Nanobody variants against a bacterial HPt domain-containing protein

The surface this nanobody covers on its target, a bacterial HPt domain-containing protein, is built from helices and mixes hydrophobic side chains with small, polar and charged ones. All structures and binding outcomes here are computed predictions, not laboratory measurements.

Target sequence: MDAPNSLTVLDRDQLRDITMDDDSLMREILSVLVDDTRRQMELLDSAIRDQDVTRCMRLAHYSKGACANVGANSAAAILKDIESKASNREFHACEAALGRLGQEMELLRSAAIAL

Starting nanobody: QLQLVETGGGLVKPGGSLRLSCVVSGFTGILYNDAWVRQAPGKELEWVSDIWNIGGHTYYADSVKGRFTISTDNAKNTLYLQMSSLKPEDTAVYYCARHVMGPGGSLDYWGQGTQVTVSS

In silico complex, binder last:
């Protein structure tokens, strides 16, 4: 069993496949994704502070799908963790994971620049 | 202005099938998620299924997996939910929704809903 233990910041092959090798589109999609995810993180931080399980799970689910869809696998894994922790009312763990997601968004932006 | 309109709801017997449609009109962004969300009487909103416009990844709630299929027809700007093996607990108002990602933020757009009733 060979799971990605070194979770990739960006699966470039996946992103290239869904954009048909359009470098400009790849950069635009990643830019939009990072901006959207940062806005979702603000909403998610608020939902965590309010201990609103349903809202936390919904917000994390949306962003997880977006990240996975474009190949941002490390970010997607962090959001999956937030979704799971929120369902168990582990809000301190959600907050810690949100911090890791912030660091991941910086890595993703750097990967987008390197395209 | 983006608008979503659901159709295809109705009364169906247990074990039956229905196909919901959601026609989308207006401007949209380059990355968005289309979802079917339902609300049974007296219950909270339940996420049923979603699909992304790029990549085509889909998701299904455990309660509907294997029975419902989400799809799109881009030529008709239409989102579908094919429901089969319907159960009384599938009775709900079904909404389509679009989460649009853009440079200034994201927006959620919702349809007005269509009633599905599964009863003998």

Numbering is sequential along each chain, not by an antibody scheme. Residues belong to the binder unless marked as the target's, and CDR1 to CDR3 are its binding loops. Each round starts from the best design so far.

1. Q: M101 in CDR3 rests against target V32 and D36. Does the M101P variant hold on to the target more tightly?

A: Seemingly not; its predicted grip loosens. Proline keeps target D36 but loses V32, probably because its compact ring lacks methionine's reach.

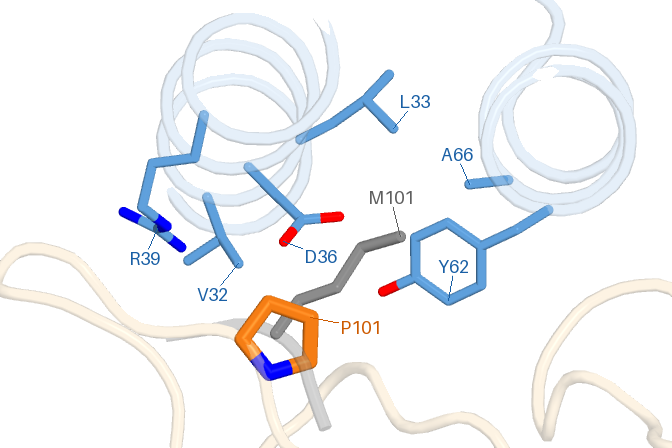
M101P near target V32 and D36, with the old side chain gray, the new one orange and target residues blue. Only one of the repeated predictions is pictured each time, with dashes for its possible hydrogen bonds; only those that persist from model to model count as bonds in the text.

2. Q: I30 in CDR1 lies against target E28, I29 and V32. Is there any binding benefit from I30N?

A: None; it is a predicted liability. No reliable pose emerges, though a polar amide plausibly suits this largely hydrophobic patch poorly.

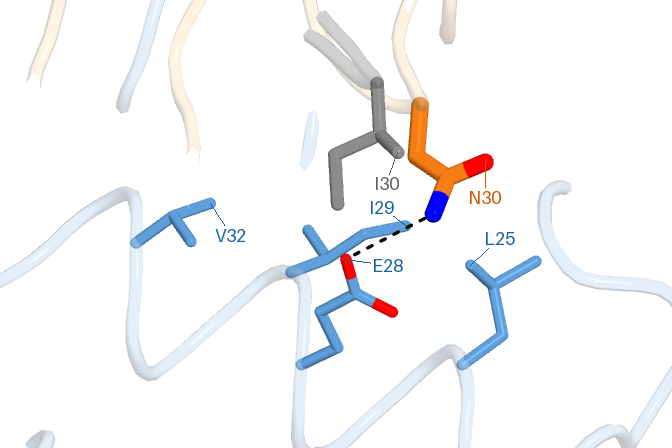
I30N with target L25, E28, I29 and V32.

3. Q: I30V shortens that same isoleucine. True or false: this variant would outperform the best design so far in binding the target.

A: False, it is expected to underperform. Valine touches target L25, E28 and I29 but not V32, and I54 loses its backbone hydrogen bond to target N69. Side-chain size seems to matter alongside hydrophobicity.

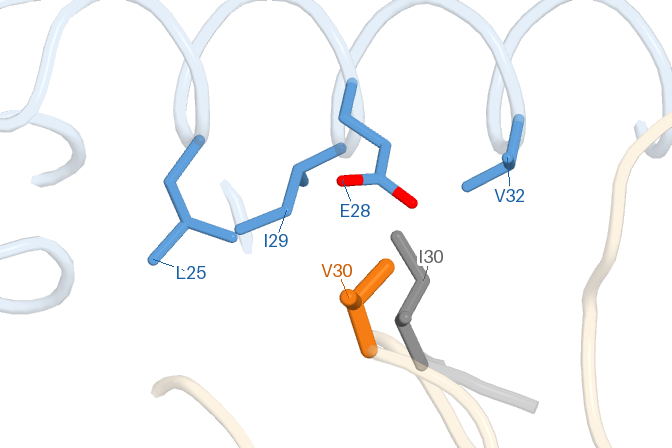
I30V with target L25, E28, I29 and V32.

4. Q: N33 in CDR1 leans on target Y62. Does the N33E variant bind less well than the best design so far?

A: No, it is predicted to bind better, and N33E is carried forward. Glutamate only grazes target R58 and Y62, but its charge may complement the arginine. L31 gains contact with target V70, and a backbone hydrogen bond to target N69 shifts from I54 to G56.

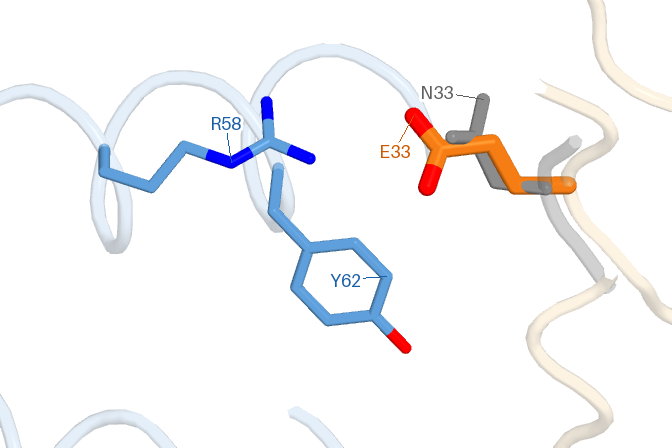
N33E beside target R58 and Y62.

5. Q: Y59 in CDR2 sits against target H61. Is the Y59F variant a stronger binder?

A: No, it is modelled as weaker. The ring still meets target H61, so the local contact does not explain the result. Elsewhere, L31 loses target V70 and M101 loses target L33.

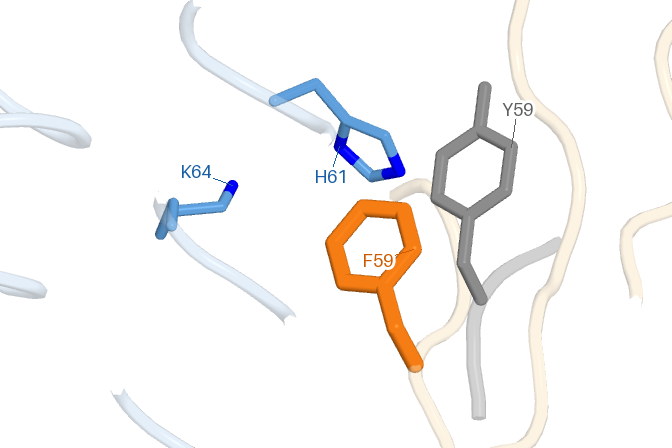
Y59F beside target H61 and K64.

6. Q: M101 now contacts target V32, L33, D36 and Y62. Would you estimate that M101K improves, impairs or maintains binding?

A: It likely impairs binding severely. There is no dependable pose to inspect, but burying a charge among hydrophobic groups may cost more than pairing with target D36 could repay.

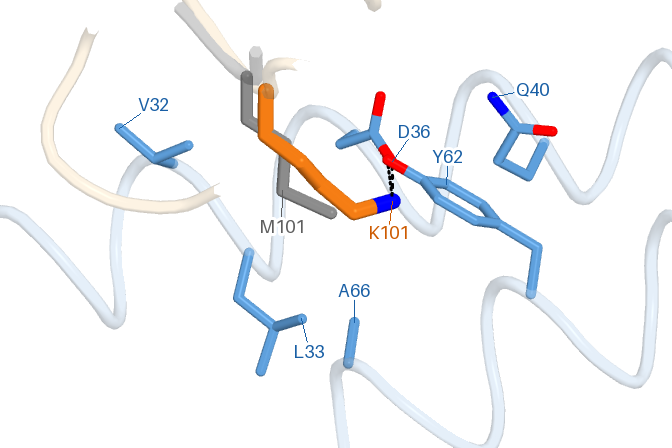
M101K among target V32, L33, D36 and Y62.

7. Q: I30 touches target L25, E28 and I29, while G56 in CDR2 makes a backbone hydrogen bond to target N69. Does a variant with I30Y and G56Q hold on more tightly?

A: Seemingly not; its predicted grip loosens greatly. Y30 keeps only target L25, and Q56 finds no lasting partner. H57 loses its backbone hydrogen bond to target N69, and contacts with target V70 and L33 disappear. Tyrosine may be too bulky, but either mutation could be responsible.

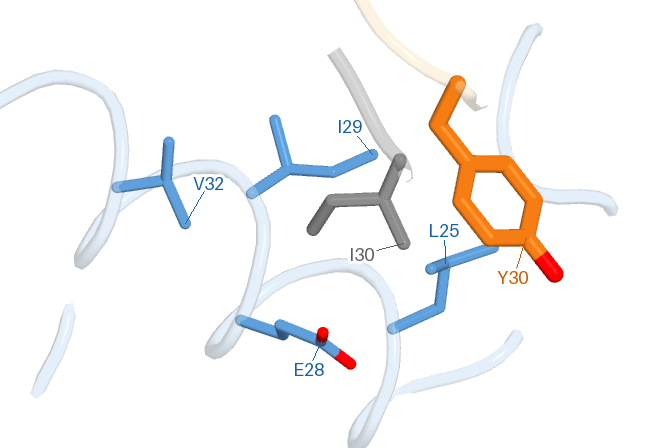
I30Y with target L25, E28, I29 and V32.

8. Q: I54 in CDR2 nestles against target I18 and I29, and I30 against target L25, E28 and I29. Is there any binding benefit from I30V with I54M?

A: None; the pair is a predicted liability. V30 loses target I29. M54 keeps the isoleucine's partners and forms a backbone hydrogen bond to target N69, while G56 and H57 lose theirs. Since I30V alone is unfavorable in round 3, methionine need not be at fault.

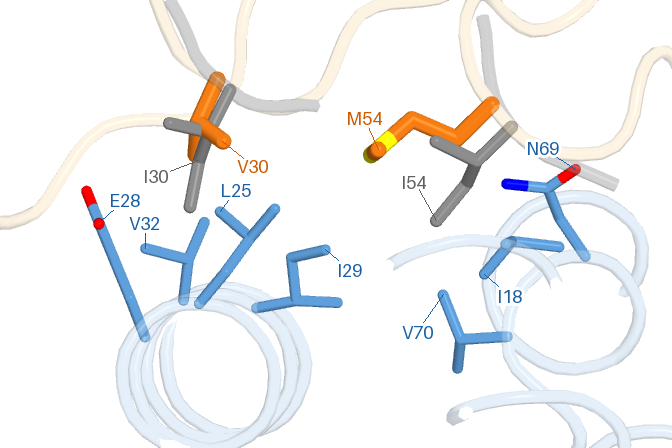
I54M and I30V with target I18, L25, I29 and N69.

9. Q: I54H replaces the isoleucine lying on target I18 and I29. True or false: this variant would outperform the best design so far.

A: False, it is expected to fall far short. Histidine touches target I18 and N69, with a backbone hydrogen bond to the latter, but leaves target I29. G56 and H57 lose their hold on target N69. A polar ring probably fits this hydrophobic spot poorly and disturbs the loop.

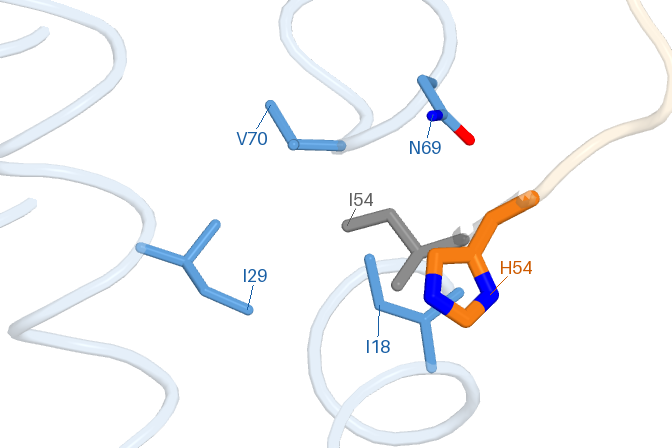
I54H with target I18, I29, N69 and V70.

10. Q: E33 only brushes target R58 and Y62. Does the E33L variant bind less well than the best design so far?

A: Yes, far less well in the prediction. Leucine settles on target Y62, but hydrogen bonds from D50 to target H61 and from G56 to target N69 vanish, as does M101's contact with target L33. Glutamate beats both asparagine and leucine, which suggests that its charge matters.

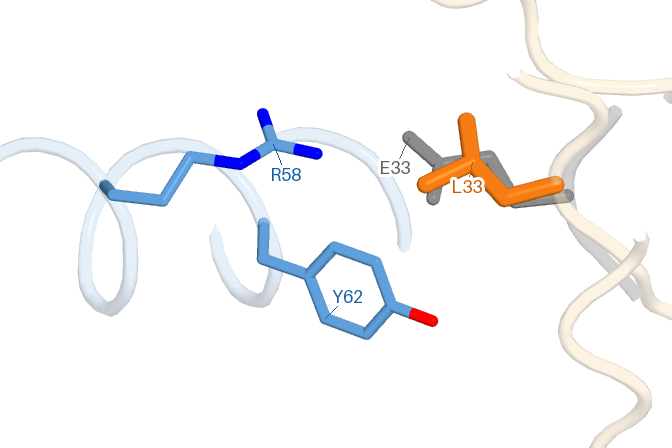
E33L beside target R58 and Y62.

11. Q: G56 meets target N69 through a backbone hydrogen bond. Is the G56Y variant a stronger binder?

A: Yes, it is predicted to be stronger, and G56Y is kept. Tyrosine preserves that bond and reaches target I18, probably covering hydrophobic surface that glycine leaves open.

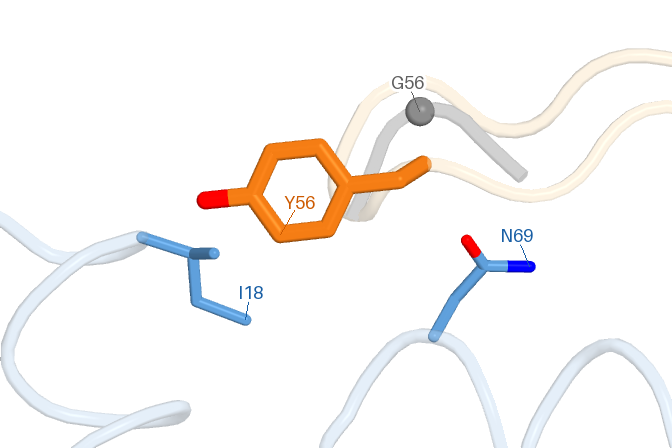
G56Y beside target I18 and N69.

12. Q: H57 in CDR2 lies over target A68 and N69, with a backbone hydrogen bond to the latter. Would you expect H57D to improve, impair or maintain binding?

A: It likely impairs binding badly. Aspartate merely skims target N69, Y56's backbone bond to that residue passes to I54, and L31 loses target V70. A short, charged side chain seems a poor substitute for the ring's flat surface.

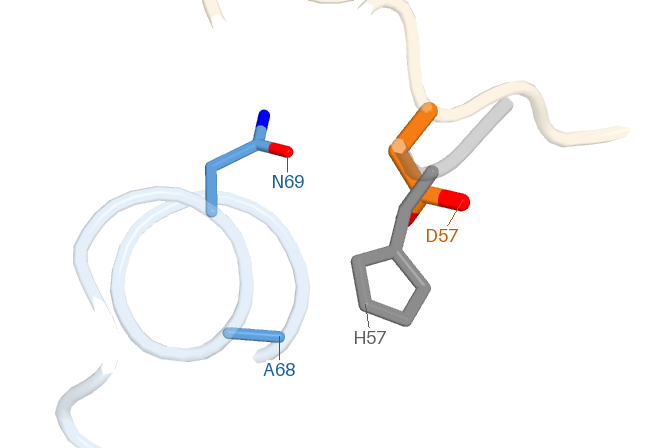
H57D beside target A68 and N69.

13. Q: T58 in CDR2 has no consistent target contact, while H99 in CDR3 touches and hydrogen-bonds to target Y62. Does a variant with T58K and H99V hold on more tightly?

A: Seemingly yes, by prediction, and both mutations are carried forward. K58 also lacks a steady partner, and V99 stays against target Y62 without the hydrogen bond. G102 gains a backbone hydrogen bond to target R39 as S106 loses its bond to target D36. CDR3 may settle more comfortably, but neither mutation can be credited alone.

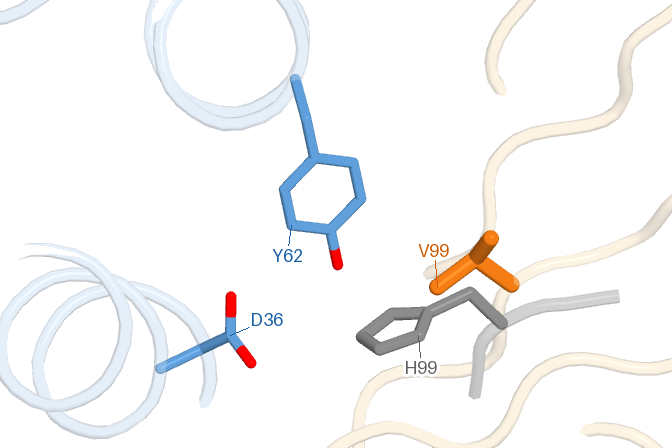
H99V beside target D36 and Y62.

14. Q: Y56 now covers target Q14 and I18 and keeps its backbone bond to target N69. Is there any binding benefit from Y56G?

A: None; it is a predicted liability. The bond survives but the ring's contacts go, supporting the idea that tyrosine helps through packing.

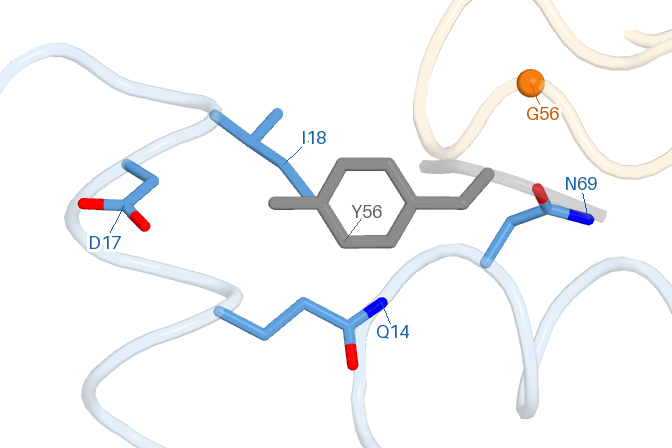
Y56G with target Q14, D17, I18 and N69.

15. Q: Y56 rests on target Q14 and I18, and H57 on target A68 and N69. True or false: combining Y56G and H57D would outperform the best design so far.

A: False, it is expected to underperform by a wide margin. Both positions keep backbone bonds to target N69, but their contacts with target Q14, I18 and A68 go, and I54 loses target V70. The drop exceeds that of Y56G alone, implying an added cost from aspartate.

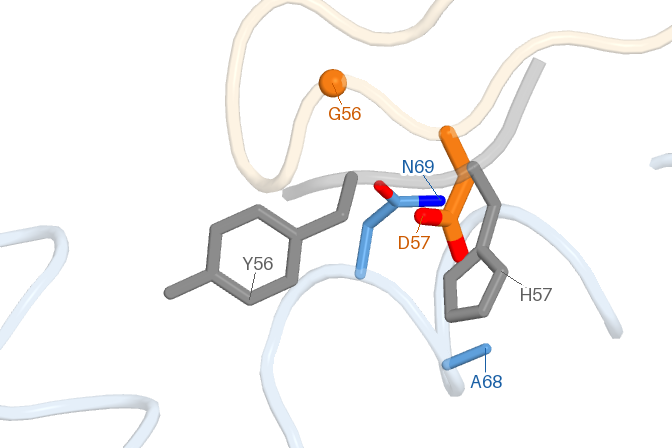
Y56G and H57D near target A68 and N69, with the old binder laid onto the new pose.

16. Q: In CDR3, V99 presses on target Y62, and S106 lightly touches target D36, R39, Q40 and Y62. Does a variant with V99Y and S106G bind less well?

A: Yes, its computed binding is weaker. Y99 keeps target Y62 and adds hydrogen bonds to target D36 and Q40, while G106 grazes target D36 and R39. These contacts do not explain the decline, though crowding or a looser loop might.

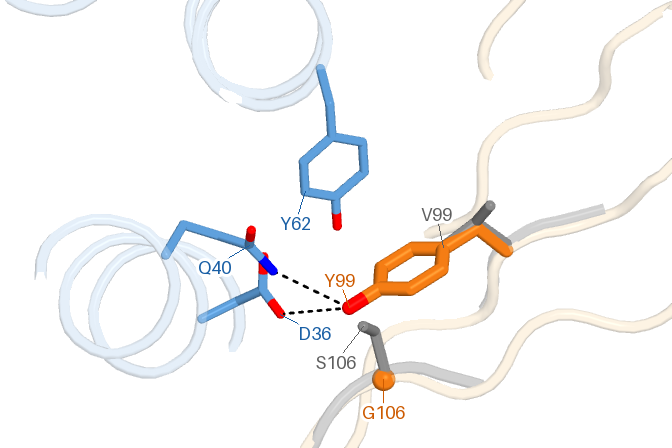
V99Y and S106G with target D36, Q40 and Y62.

17. Q: W52 in CDR2 spreads across target Y62, G65, A66 and N69, and I30 meets target L25, E28 and I29. Is a variant with I30T and W52L a stronger binder?

A: No, it is predicted to be much weaker, and its placement is uncertain. Leucine probably cannot fill the space above the target's small glycine and alanine, and threonine brings polarity to a hydrophobic patch. The two effects cannot be separated.

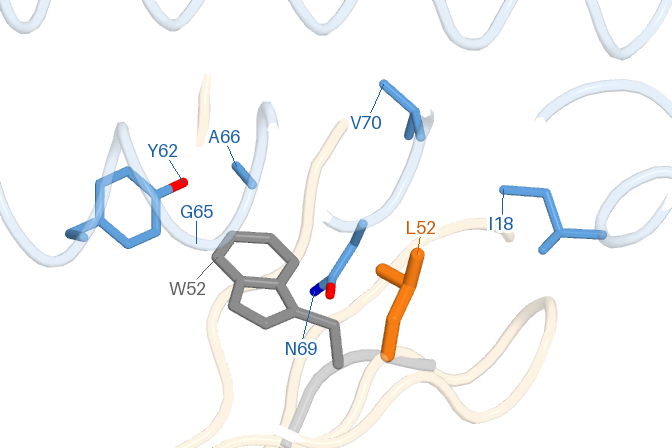
W52L with target Y62, G65, A66 and N69.

The best design overall comes from round 13. It carries N33E, G56Y, T58K and H99V, has a confidently modelled interface, and is predicted to bind far better than the start.

Final nanobody: QLQLVETGGGLVKPGGSLRLSCVVSGFTGILYEDAWVRQAPGKELEWVSDIWNIGYHKYYADSVKGRFTISTDNAKNTLYLQMSSLKPEDTAVYYCARVVMGPGGSLDYWGQGTQVTVSS

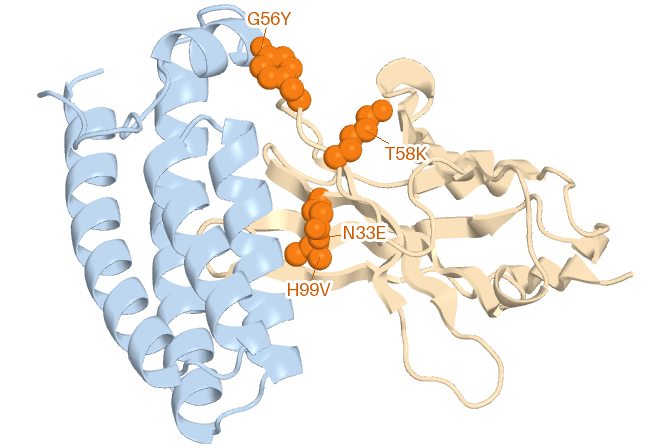
The whole final complex, with the target pale blue, the binder pale orange and side chains that differ from the start as orange spheres.

What does this target want from a binder? The predictions favor well-fitted hydrophobic side chains: isoleucines at 30 and 54 around target I29, and methionine at 101 over target V32 and L33. They also favor rings in CDR2, with Y56 on target Q14 and I18, H57 on target A68 and N69, and Y59 on target H61, alongside backbone hydrogen bonds to target N69. Position 33 does best with glutamate, which forms a salt bridge with target R58 in the final model. W52, K58 and V99 belong to the favored design too, though the evidence for them comes from paired mutations.

The predictions disfavor shortening I30, placing polar or charged groups at 30, 54 or 101, and using proline at 101, leucine at 33, aspartate at 57 or phenylalanine at 59. Extra hydrogen bonds alone do not ensure better predicted binding.